# Mutating a minibinder against a Treponema dehydratase

The target was the putative 3-hydroxylacyl-(acyl carrier protein) dehydratase from Treponema.

Target sequence: MTDKVKIIPQFLDHDDLELMLPHRGKMFLLSRSTAHDTDNHTLTAETDITPDCIFYEADADGVPSWAGFEFLAQGISALTGITNTEKGRTPLPGFILSVMEFKADVDYFKNGTTVQMKVREDFRDEENHVYRYICELFTEVDAAEPKVTAKISVMETEDAEALFGNA

Starting binder sequence: SKEEELKEELIKNLRKFMKKENIPEEISKEFLKFAEKYLKSPEILKDFKNFFEEDDSEEETEIKAKARKFVILFNFLMSQQ

In silico complex, binder last:
Amino acid sequence: MTDKVKIIPQFLDHDDLELMLPHRGKMFLLSRSTAHDTDNHTLTAETDITPDCIFYEADADGVPSWAGFEFLAQGISALTGITNTEKGRTPLPGFILSVMEFKADVDYFKNGTTVQMKVREDFRDEENHVYRYICELFTEVDAAEPKVTAKISVMETEDAEALFGNA
Amino acid sequence: SKEEELKEELIKNLRKFMKKENIPEEISKEFLKFAEKYLKSPEILKDFKNFFEEDDSEEETEIKAKARKFVILFNFLMSQQ
């Protein structure tokens, strides 16, 4: 059963996404989301690599691939933000518990390319409010193979505040 | 208990890592408060312990150090929202 009170378009541009996430200004790295499934907990999003990215390195003319952790974290936050918006909830902060199995097959994402990310919930523990995502980054849209992969565990904030008290 | 021993080990490893990486004291204090509150769940404790456990491999240690710094900074920023 769904308790959705809003219809959220599959395509959300930069400004739409920023309204649903806590990141702002230069810290907000997503360019758009192109697909989501809040019932099965998946999201596809994209980041255009430009010199304006806070991780941009002029010598390499690109963004180092280890910054992909931040892209993926924001992808998970976007899925959470879309889910909360659908349910009429305000955006709440989420917390990253761990990043496991981070692997990168490229050193840099080149300036002028679009990096696509896909995040998919792999495991959920509702009692402990822990959710784990299988995460992939692709160096071009709809590429066959990812260049960065990771498993990221997160904690959902609404129930975490009840369990952990004020921080 | 076994859980209390894991919590103590985790906190020691966090303090050591944050000092080694020169994490500002204000951020370190807030992250330790956050970590202490996580200690109510065996699954969360296990994930955190494994993620912050030091590793003999230099290659894995470098990648994990970057990931650990981003986790600390990300959660600190989220706690200020």
């Amino acid at each position: 059963m769904t308790d959705k009170v809003k219809i959220i378009p599959q395509f959300l541009d930069h400004d739409d996404l920023e309204l649903m996430l806590p990141h702002r200004g230069k810290m907000f790295l997503l360019s758009r989301s192109t697909a989501h499934d809040t019932d099965n907990h998946t999201l596809t999003a994209e980041t255009d690599i430009t010199p304006d990215c806070i991780f941009y390195e002029a010598d390499a003319d690109g963004v180092p691939s280890w910054a992909g952790f931040e892209f993926l974290a924001q992808g998970i936050s976007a899925l959470t933000g879309i889910t909360n918006t659908e349910k009429g909830r305000t955006p709440l902060p989420g917390f990253i518990l761990s990043v496991m199995e981070f692997k990168a097959d490229v050193d840099y994402f080149k300036n002028g390319t679009t990096v696509q990310m896909k995040v998919r919930e792999d495991f959920r523990d509702e009692e402990n409010h822990v959710y784990r995502y299988i995460c992939e980054l692709f160096t071009e849209v709809d590429a066959a193979e990812p260049k960065v992969t990771a498993k990221i565990s997160v904690m959902e904030t609404e129930d975490a505040e009840a369990l952990f008290g004020n921080a | 208990s076994k859980e209390e021993e894991l919590k103590e080990e985790l906190i020691k490893n966090l303090r050591k890592f944050m000092k080694k990486e020169n994490i500002p004291e204000e951020i370190s204090k807030e992250f330790l408060k956050f970590a202490e509150k996580y200690l109510k769940s065996p699954e969360i404790l296990k994930d955190f312990k494994n993620f912050f456990e030091e590793d003999d491999s230099e290659e894995e240690t470098e990648i994990k150090a970057k990931a650990r710094k981003f986790v600390i900074l990300f959660n600190f920023l989220m706690s200020q929202q």

All structures and mutational effects were predicted by computation, and none was measured by experiment.

## Design 1: D47E

Bearing the D47E mutation, the binder was predicted to bind the target far less strongly than its parent, the starting sequence. D47, in binder helix 3, had no stable contact with the target, and the mutant could not be placed on the target reliably. Glutamate keeps the negative charge and adds only a methylene group, so neither the chemistry nor the contacts explained so large a loss. The parent was kept.

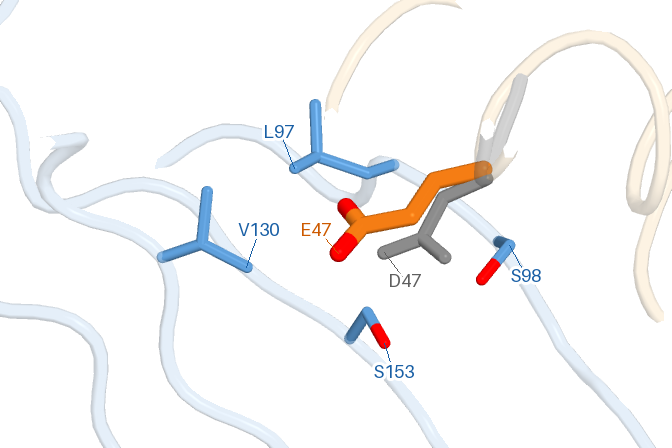
D47E laid onto the parent's pose, with the old side chain in gray, the new one in orange and target L97, S98, V130 and S153 in blue. In every panel, a dashed line is a polar contact in that particular model; the discussion ignores those that don't recur across predictions.

## Design 2: N75Q and M78Q

Probably, going by the prediction, N75Q and M78Q left the binder holding the target far less tightly. Both positions lay in binder helix 4. N75 had rested against target F95 and I96 and hydrogen-bonded to the I96 backbone, while M78 had covered target P22, P93 and F95. No dependable binding mode emerged for the mutant.

The longer amide at position 75 may have overshot its backbone partner, and a polar glutamine at 78 may have been a poor match for proline and phenylalanine rings. The two effects could not be separated, and both mutations were dropped.

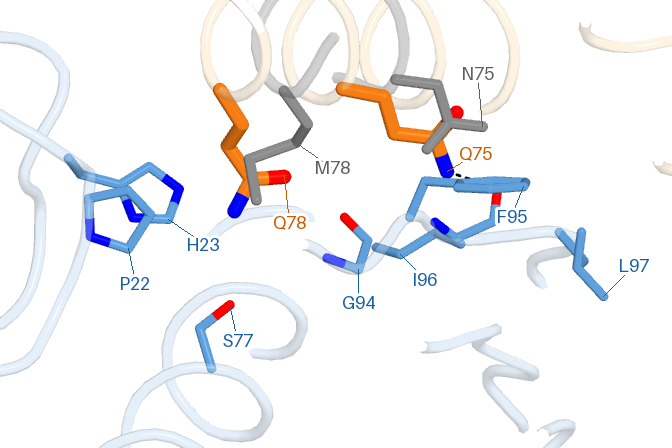
N75Q and M78Q with target P22, H23, S77, G94, F95, I96 and L97.

## Design 3: Y38N

The binder was modified through Y38N, and its predicted affinity rose. In binder helix 2, Y38 had lain against target M155 and F164. N38 kept the M155 contact, met target L163 in place of F164 and formed a hydrogen bond to the L163 backbone. Neighbouring binder K37 gained contacts with target A162 and G165, while binder M78 lost its packing against target P22.

A short amide in place of a bulky ring plausibly let this helix settle against the target's C-terminal segment, with the backbone hydrogen bond holding it there. Y38N was carried forward.

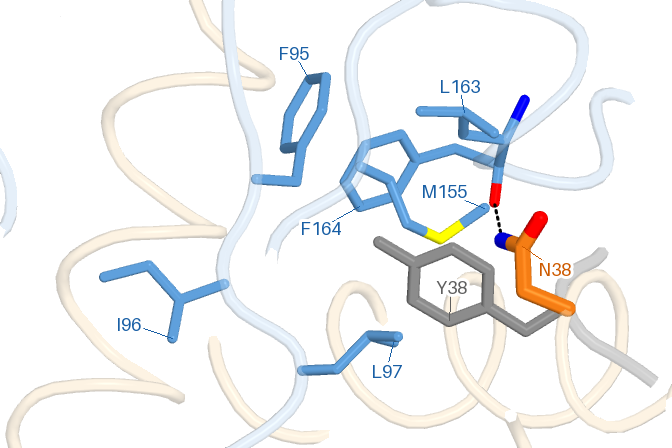
Y38N with target F95, I96, L97, M155, L163 and F164.

## Design 4: K33L and Q81W

Summed up briefly, the prediction for K33L with Q81W was far worse. K33 in binder helix 2 had only grazed target L163, and Q81, in the binder's terminal loop, had only grazed target P22. With both polar residues made hydrophobic, the binder had no convincing placement on the target. Such marginal contacts did not account for the size of the loss, and neither mutation could be blamed individually. The parent stayed.

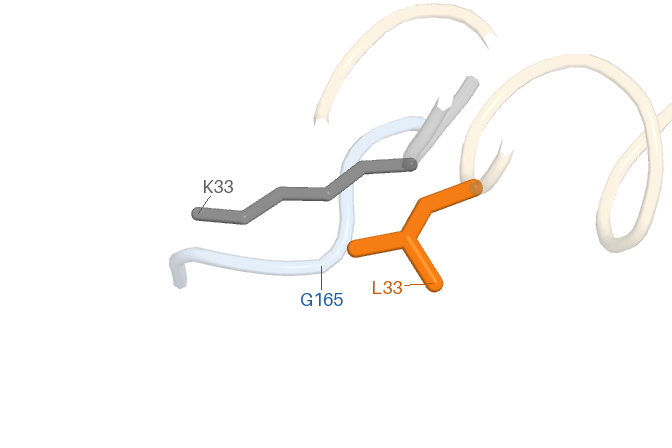
K33L with target G165.

## Design 5: N75M

After N75M, the binder showed a large loss in computed affinity relative to the parent. N75 in binder helix 4 had been in contact with target F95 and hydrogen-bonded to the backbone of target I96. The mutant complex was too uncertain for its contacts to be read.

Methionine offers hydrophobic surface but has no amide to pair with a strand backbone. Together with design 2, where glutamate's amide counterpart, glutamine, came in alongside another mutation, this suggested that the site needed a polar group and perhaps asparagine's exact reach. N75 was retained.

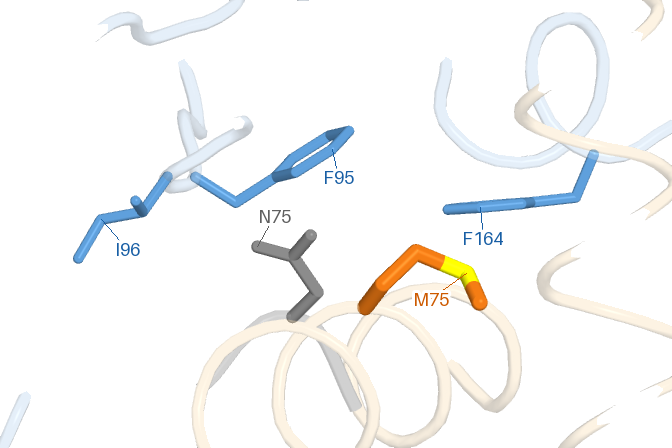
N75M with target F95, I96 and F164.

## Design 6: F48M

Note on F48M: it improved predicted affinity for the target. F48 in binder helix 3 had hardly reached target L97, whereas M48 packed against it. Elsewhere, binder L39 also met L97, binder S41 hydrogen-bonded to target D125, and binder E43 came against target R132. Binder K37 lost its packing with target A162.

The flexible methionine may have fitted around the leucine more easily than a rigid ring could, allowing nearby residues to seat as well. F48M joined Y38N in the parent.

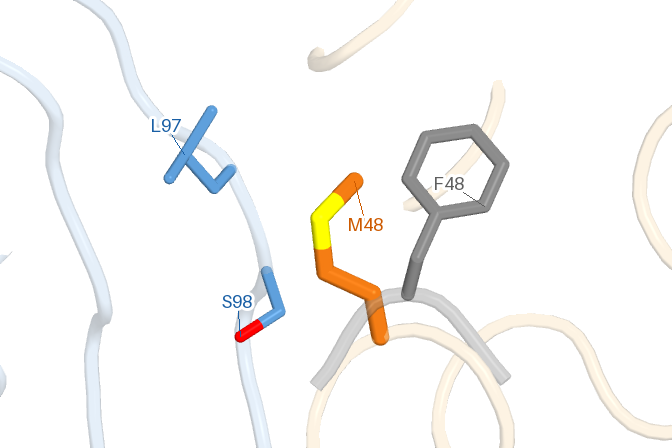
F48M with target L97 and S98.

## Design 7: F51E

Bearing F51E, the binder was modelled as binding much less strongly. F51 in binder helix 3 had spread across target strand residues S98, V99 and M100. Of these, E51 retained only M100, though it added a hydrogen bond to the backbone of target E101. The surroundings shifted too: binder I44, D47 and K64 gained contacts with target S153, M100 and F102, respectively. Binder D47 lost its hydrogen bond to target S153, and binder A67 and F70 parted from target F69 and E70.

The new contacts apparently could not make up for replacing a broad aromatic surface with a charge that is costly to bury. F51 was kept.

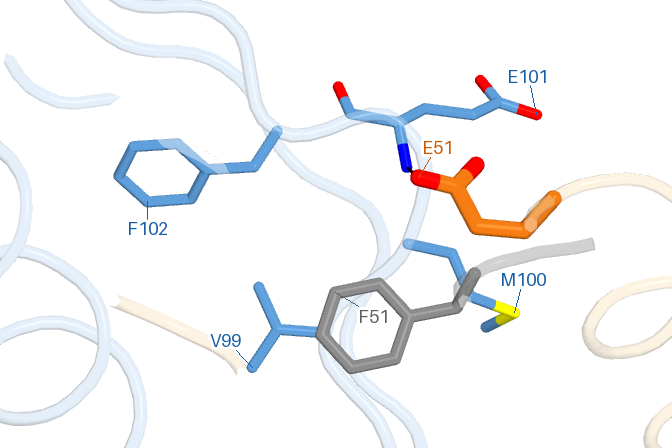
F51E, with the old binder laid onto the new pose, beside target V99, M100, E101 and F102.

## Design 8: D47E and F70M

D47E and F70M probably left the binder less tightly bound, according to the model. In this parent, binder D47 formed a salt bridge with target R132 and a hydrogen bond with target S153. E47 kept both and also touched and hydrogen-bonded to target S98. In binder helix 4, F70 had contacted target F69, E70 and I96, and M70 exchanged I96 for target F55.

Binder F34 moved from target F164 to F95, and binder F74 and N75 gained packing with target A73 and I96. Binder K37 lost a backbone hydrogen bond to target A162, and binder L39 left target L97. Since position 47 gave up no contacts, losing the ring at 70 seemed the likelier cost, though this was not isolated. Neither mutation was adopted.

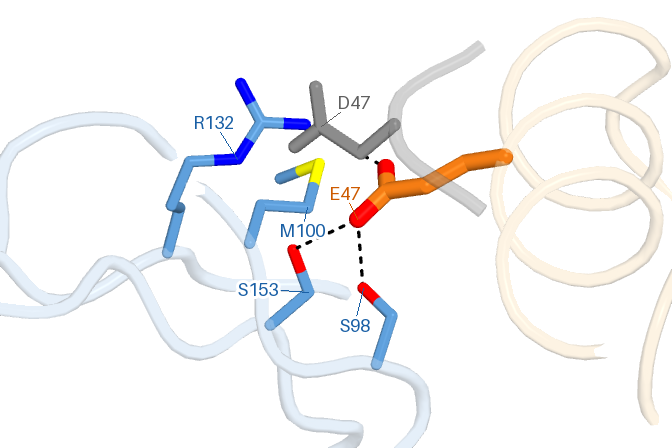
D47E with target S98, M100, R132 and S153.

## Design 9: F74S and S79M

The binder was altered through F74S and S79M, both in helix 4, and its computed affinity went up. F74 had no persistent target contact in this parent, and S74 just brushed target I96. M79 lay against target F164, as S79 had, and binder V71 gained a contact with target S98.

Methionine could offer the F164 ring more nonpolar surface, while serine removed bulk that seemed to contribute little. This design alone could not divide the credit. Both mutations were carried forward.

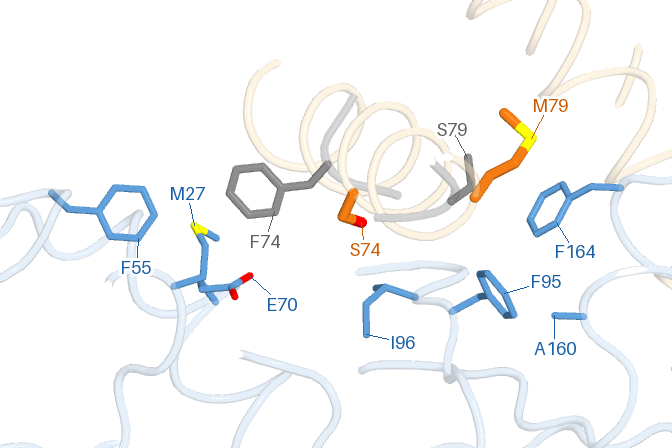
F74S and S79M with target M27, F55, E70, F95, I96, A160 and F164.

## Design 10: K33E

In a word, the predicted effect of K33E was neutral. K33 in binder helix 2 had hydrogen-bonded to target N166, and E33 made no lasting contact. A bond so near the end of the target chain was probably exposed to water and worth little, which would explain why even charge reversal was tolerated. The parent was unchanged.

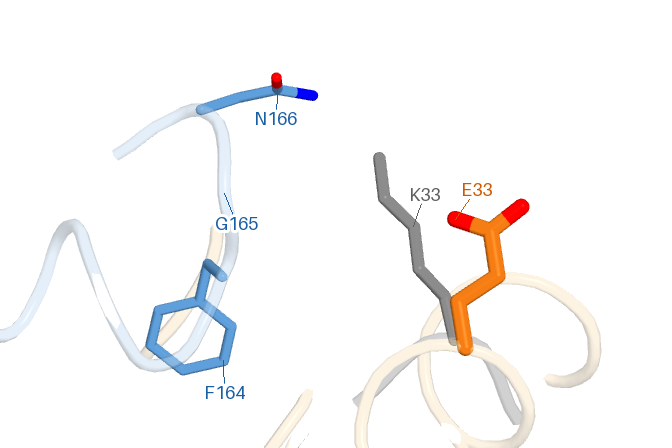
K33E with target F164, G165 and N166.

## Design 11: S74F

After S74F, the binder showed a loss in predicted affinity relative to the parent. S74 had lightly touched target I96, and the restored phenylalanine only skimmed target G94, F95 and I96. Because binder M79 stayed in place, this reversion isolated position 74 and showed that serine itself was favored in this background. The ring may have hindered the seating of helix 4 without packing well enough to compensate. S74 was kept.

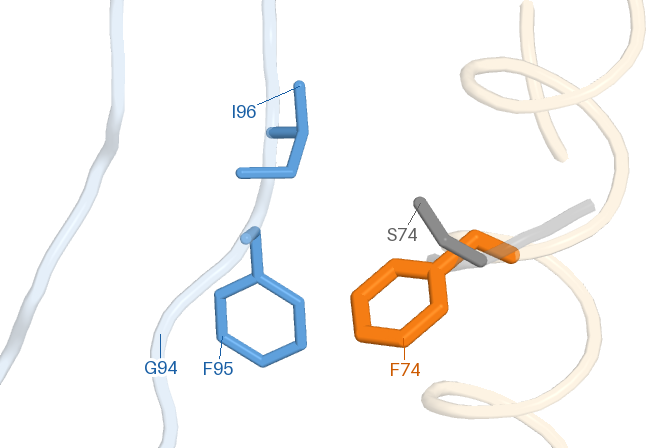
S74F with target G94, F95 and I96.

## Design 12: E30S and D47E

Note on E30S with D47E: the pair left predicted affinity about as it was. E30 in binder helix 2 had been in glancing contact with target F164, and S30 had no regular partner. Binder E47 preserved the salt bridge to target R132 and the hydrogen bond to S153, adding a hydrogen bond to target S98 and packing against M100.

Binder I44 shifted from target F123 to L97, and binder E43 lost its salt bridge with target R132. The gains and losses may have cancelled. The parent was retained.

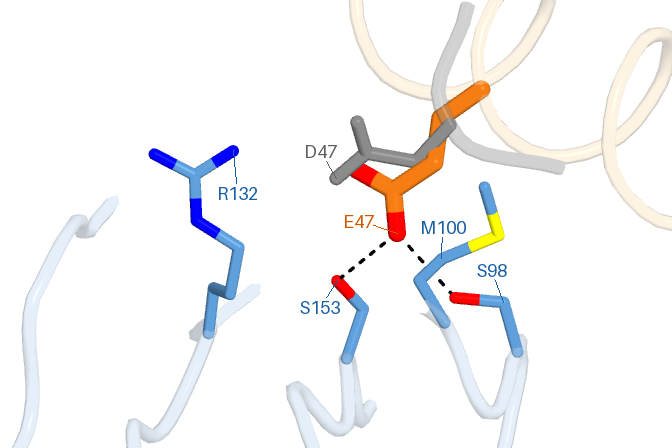
D47E beside target S98, M100, R132 and S153.

## Design 13: E30L and M78V

Bearing E30L and M78V, the binder was expected to bind with roughly unchanged strength. Binder L30 scarcely touched target F164, just like E30. In helix 4, M78 had contacted target P93 and F95, and the shorter V78 reached only F95. Unless the mutations offset each other, a nonpolar contact with F95 appeared sufficient at position 78. Neither was carried forward.

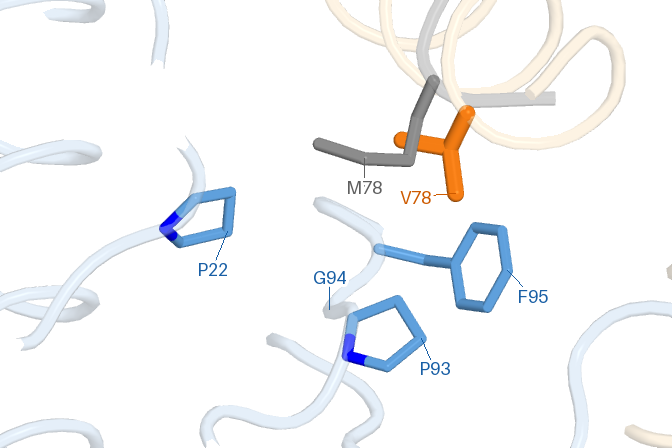
M78V with target P22, P93, G94 and F95.

## Design 14: F34M and L39T

Probably, as modelled, F34M and L39T left the binder gripping the target less tightly. F34 in binder helix 2 had nestled among target L97, M155, L163 and F164, and M34 kept all but M155. In the adjoining binder loop, L39 had contacted target L97, whereas T39 met target V130 and M155. Binder S41 and I44 gained contacts with target D125 and S153.

Both mutations reduced hydrophobic bulk over a nonpolar patch, so either or both could have caused the decline. The parent stayed.

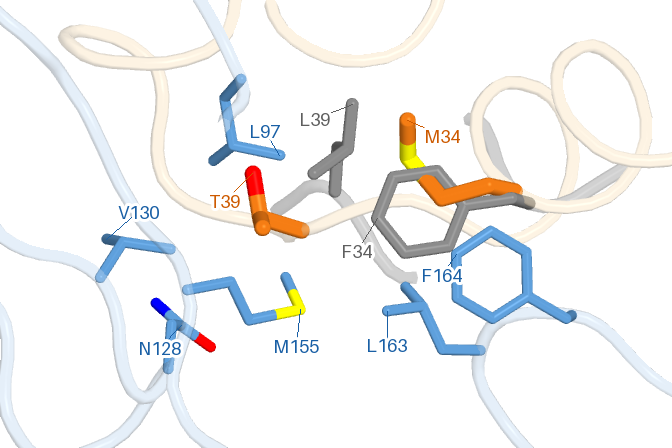
F34M and L39T with target L97, N128, V130, M155, L163 and F164.

## Design 15: D47E and A67I

The binder was modified through D47E and A67I, and its predicted affinity rose. In binder helix 4, A67 had reached only target F69, while I67 also engaged target W66, V99 and F102. Binder E47 hydrogen-bonded to target S98 and S153 and packed against S98 and M100, but lacked the salt bridge that D47 had made with target R132. Binder S41, I44 and F70 gained contacts with target N128, L97 and F55. Binder L39 lost target L97, and binder E43 lost both target F123 and its salt bridge to R132.

Isoleucine plausibly filled a hydrophobic hollow that alanine had left mostly empty. D47E had brought no gain in earlier designs, which pointed toward A67I, but that mutation was not tested alone. Both entered the parent.

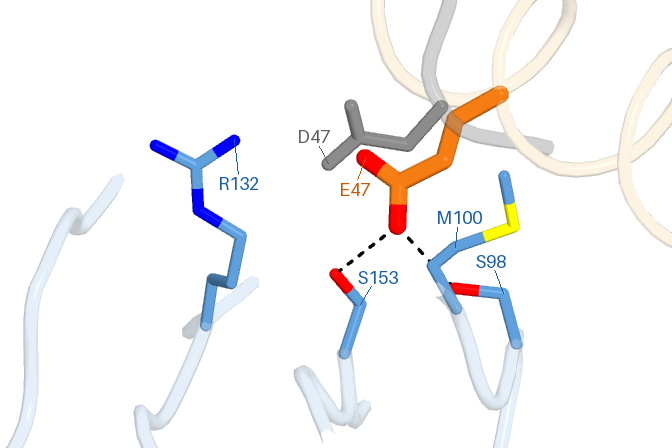
D47E shown with target S98, M100, R132 and S153.

## Design 16: E47G

In a word, the prediction for E47G was worse. Binder G47 lost the hydrogen bonds to target S98 and S153 and kept only faint contact with S98 and M100. Binder S41, I44 and L77 came away from target N128, L97 and M27, although binder F34 gained target L163. The missing side-chain interactions were a likely cause, and glycine may also have loosened helix 3. E47 was kept.

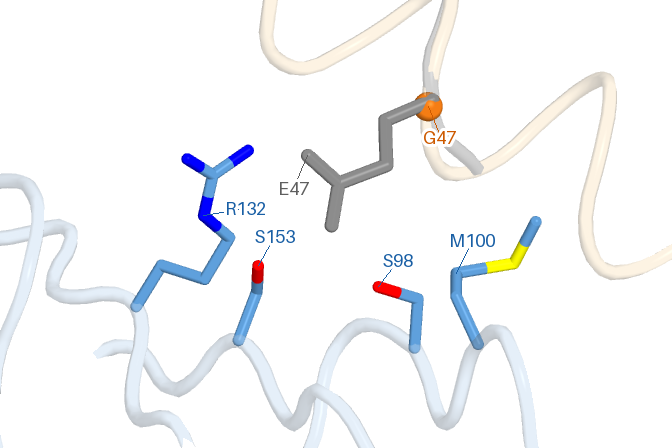
E47G with target S98, M100, R132 and S153.

## The final binder

Design 15 was the best overall, carrying Y38N, D47E, F48M, A67I, F74S and S79M. It was predicted to bind far better than the starting sequence, and its interface was modelled with confidence.

Final binder sequence: SKEEELKEELIKNLRKFMKKENIPEEISKEFLKFAEKNLKSPEILKEMKNFFEEDDSEEETEIKAKIRKFVILSNFLMMQQ

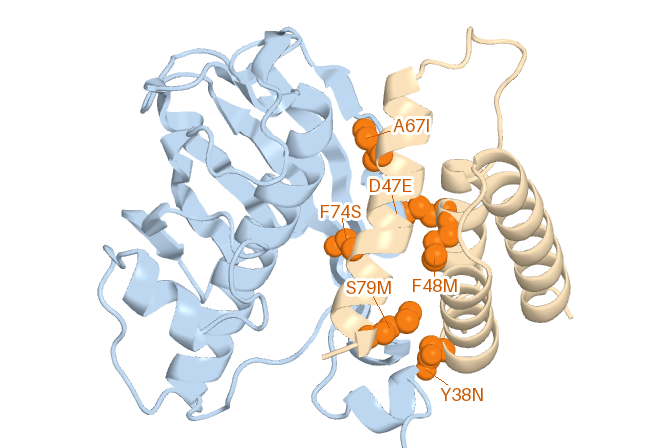
The whole final complex, with the target in pale blue, the binder in pale orange and the side chains that differ from the start as orange spheres.

## What this target wants from a binder

The predictions favored hydrophobic coverage of the target's F95 to F102 stretch and the surfaces beside it. On the binder, that meant aromatic F51 over target S98 to M100, flexible M48 against target L97, and branched I67 among target W66, F69, V99 and F102. Binder F34 and M79 covered target F95 and F164, binder F70 met target F55, W66 and F69, and binder position 78 accepted methionine or valine against target F95. The evidence for positions 34, 67, 70, 78 and 79 came only from paired mutations.

Polar side chains were favored where they had specific partners: binder N75 and N38 with the backbones of target I96 and L163, and an acidic residue at binder position 47 with target S153 and, as glutamate, S98. D47E depended on context, appearing in designs that ranged from far worse to better. At binder position 74, a small serine was preferred to phenylalanine.

The predictions argued against replacing binder N75, putting glutamate at 51, restoring the ring at 74 or cutting 47 back to glycine. Less directly, they disfavored trading the rings at 34 and 70 for methionine and making the peripheral positions 33 and 81 hydrophobic together.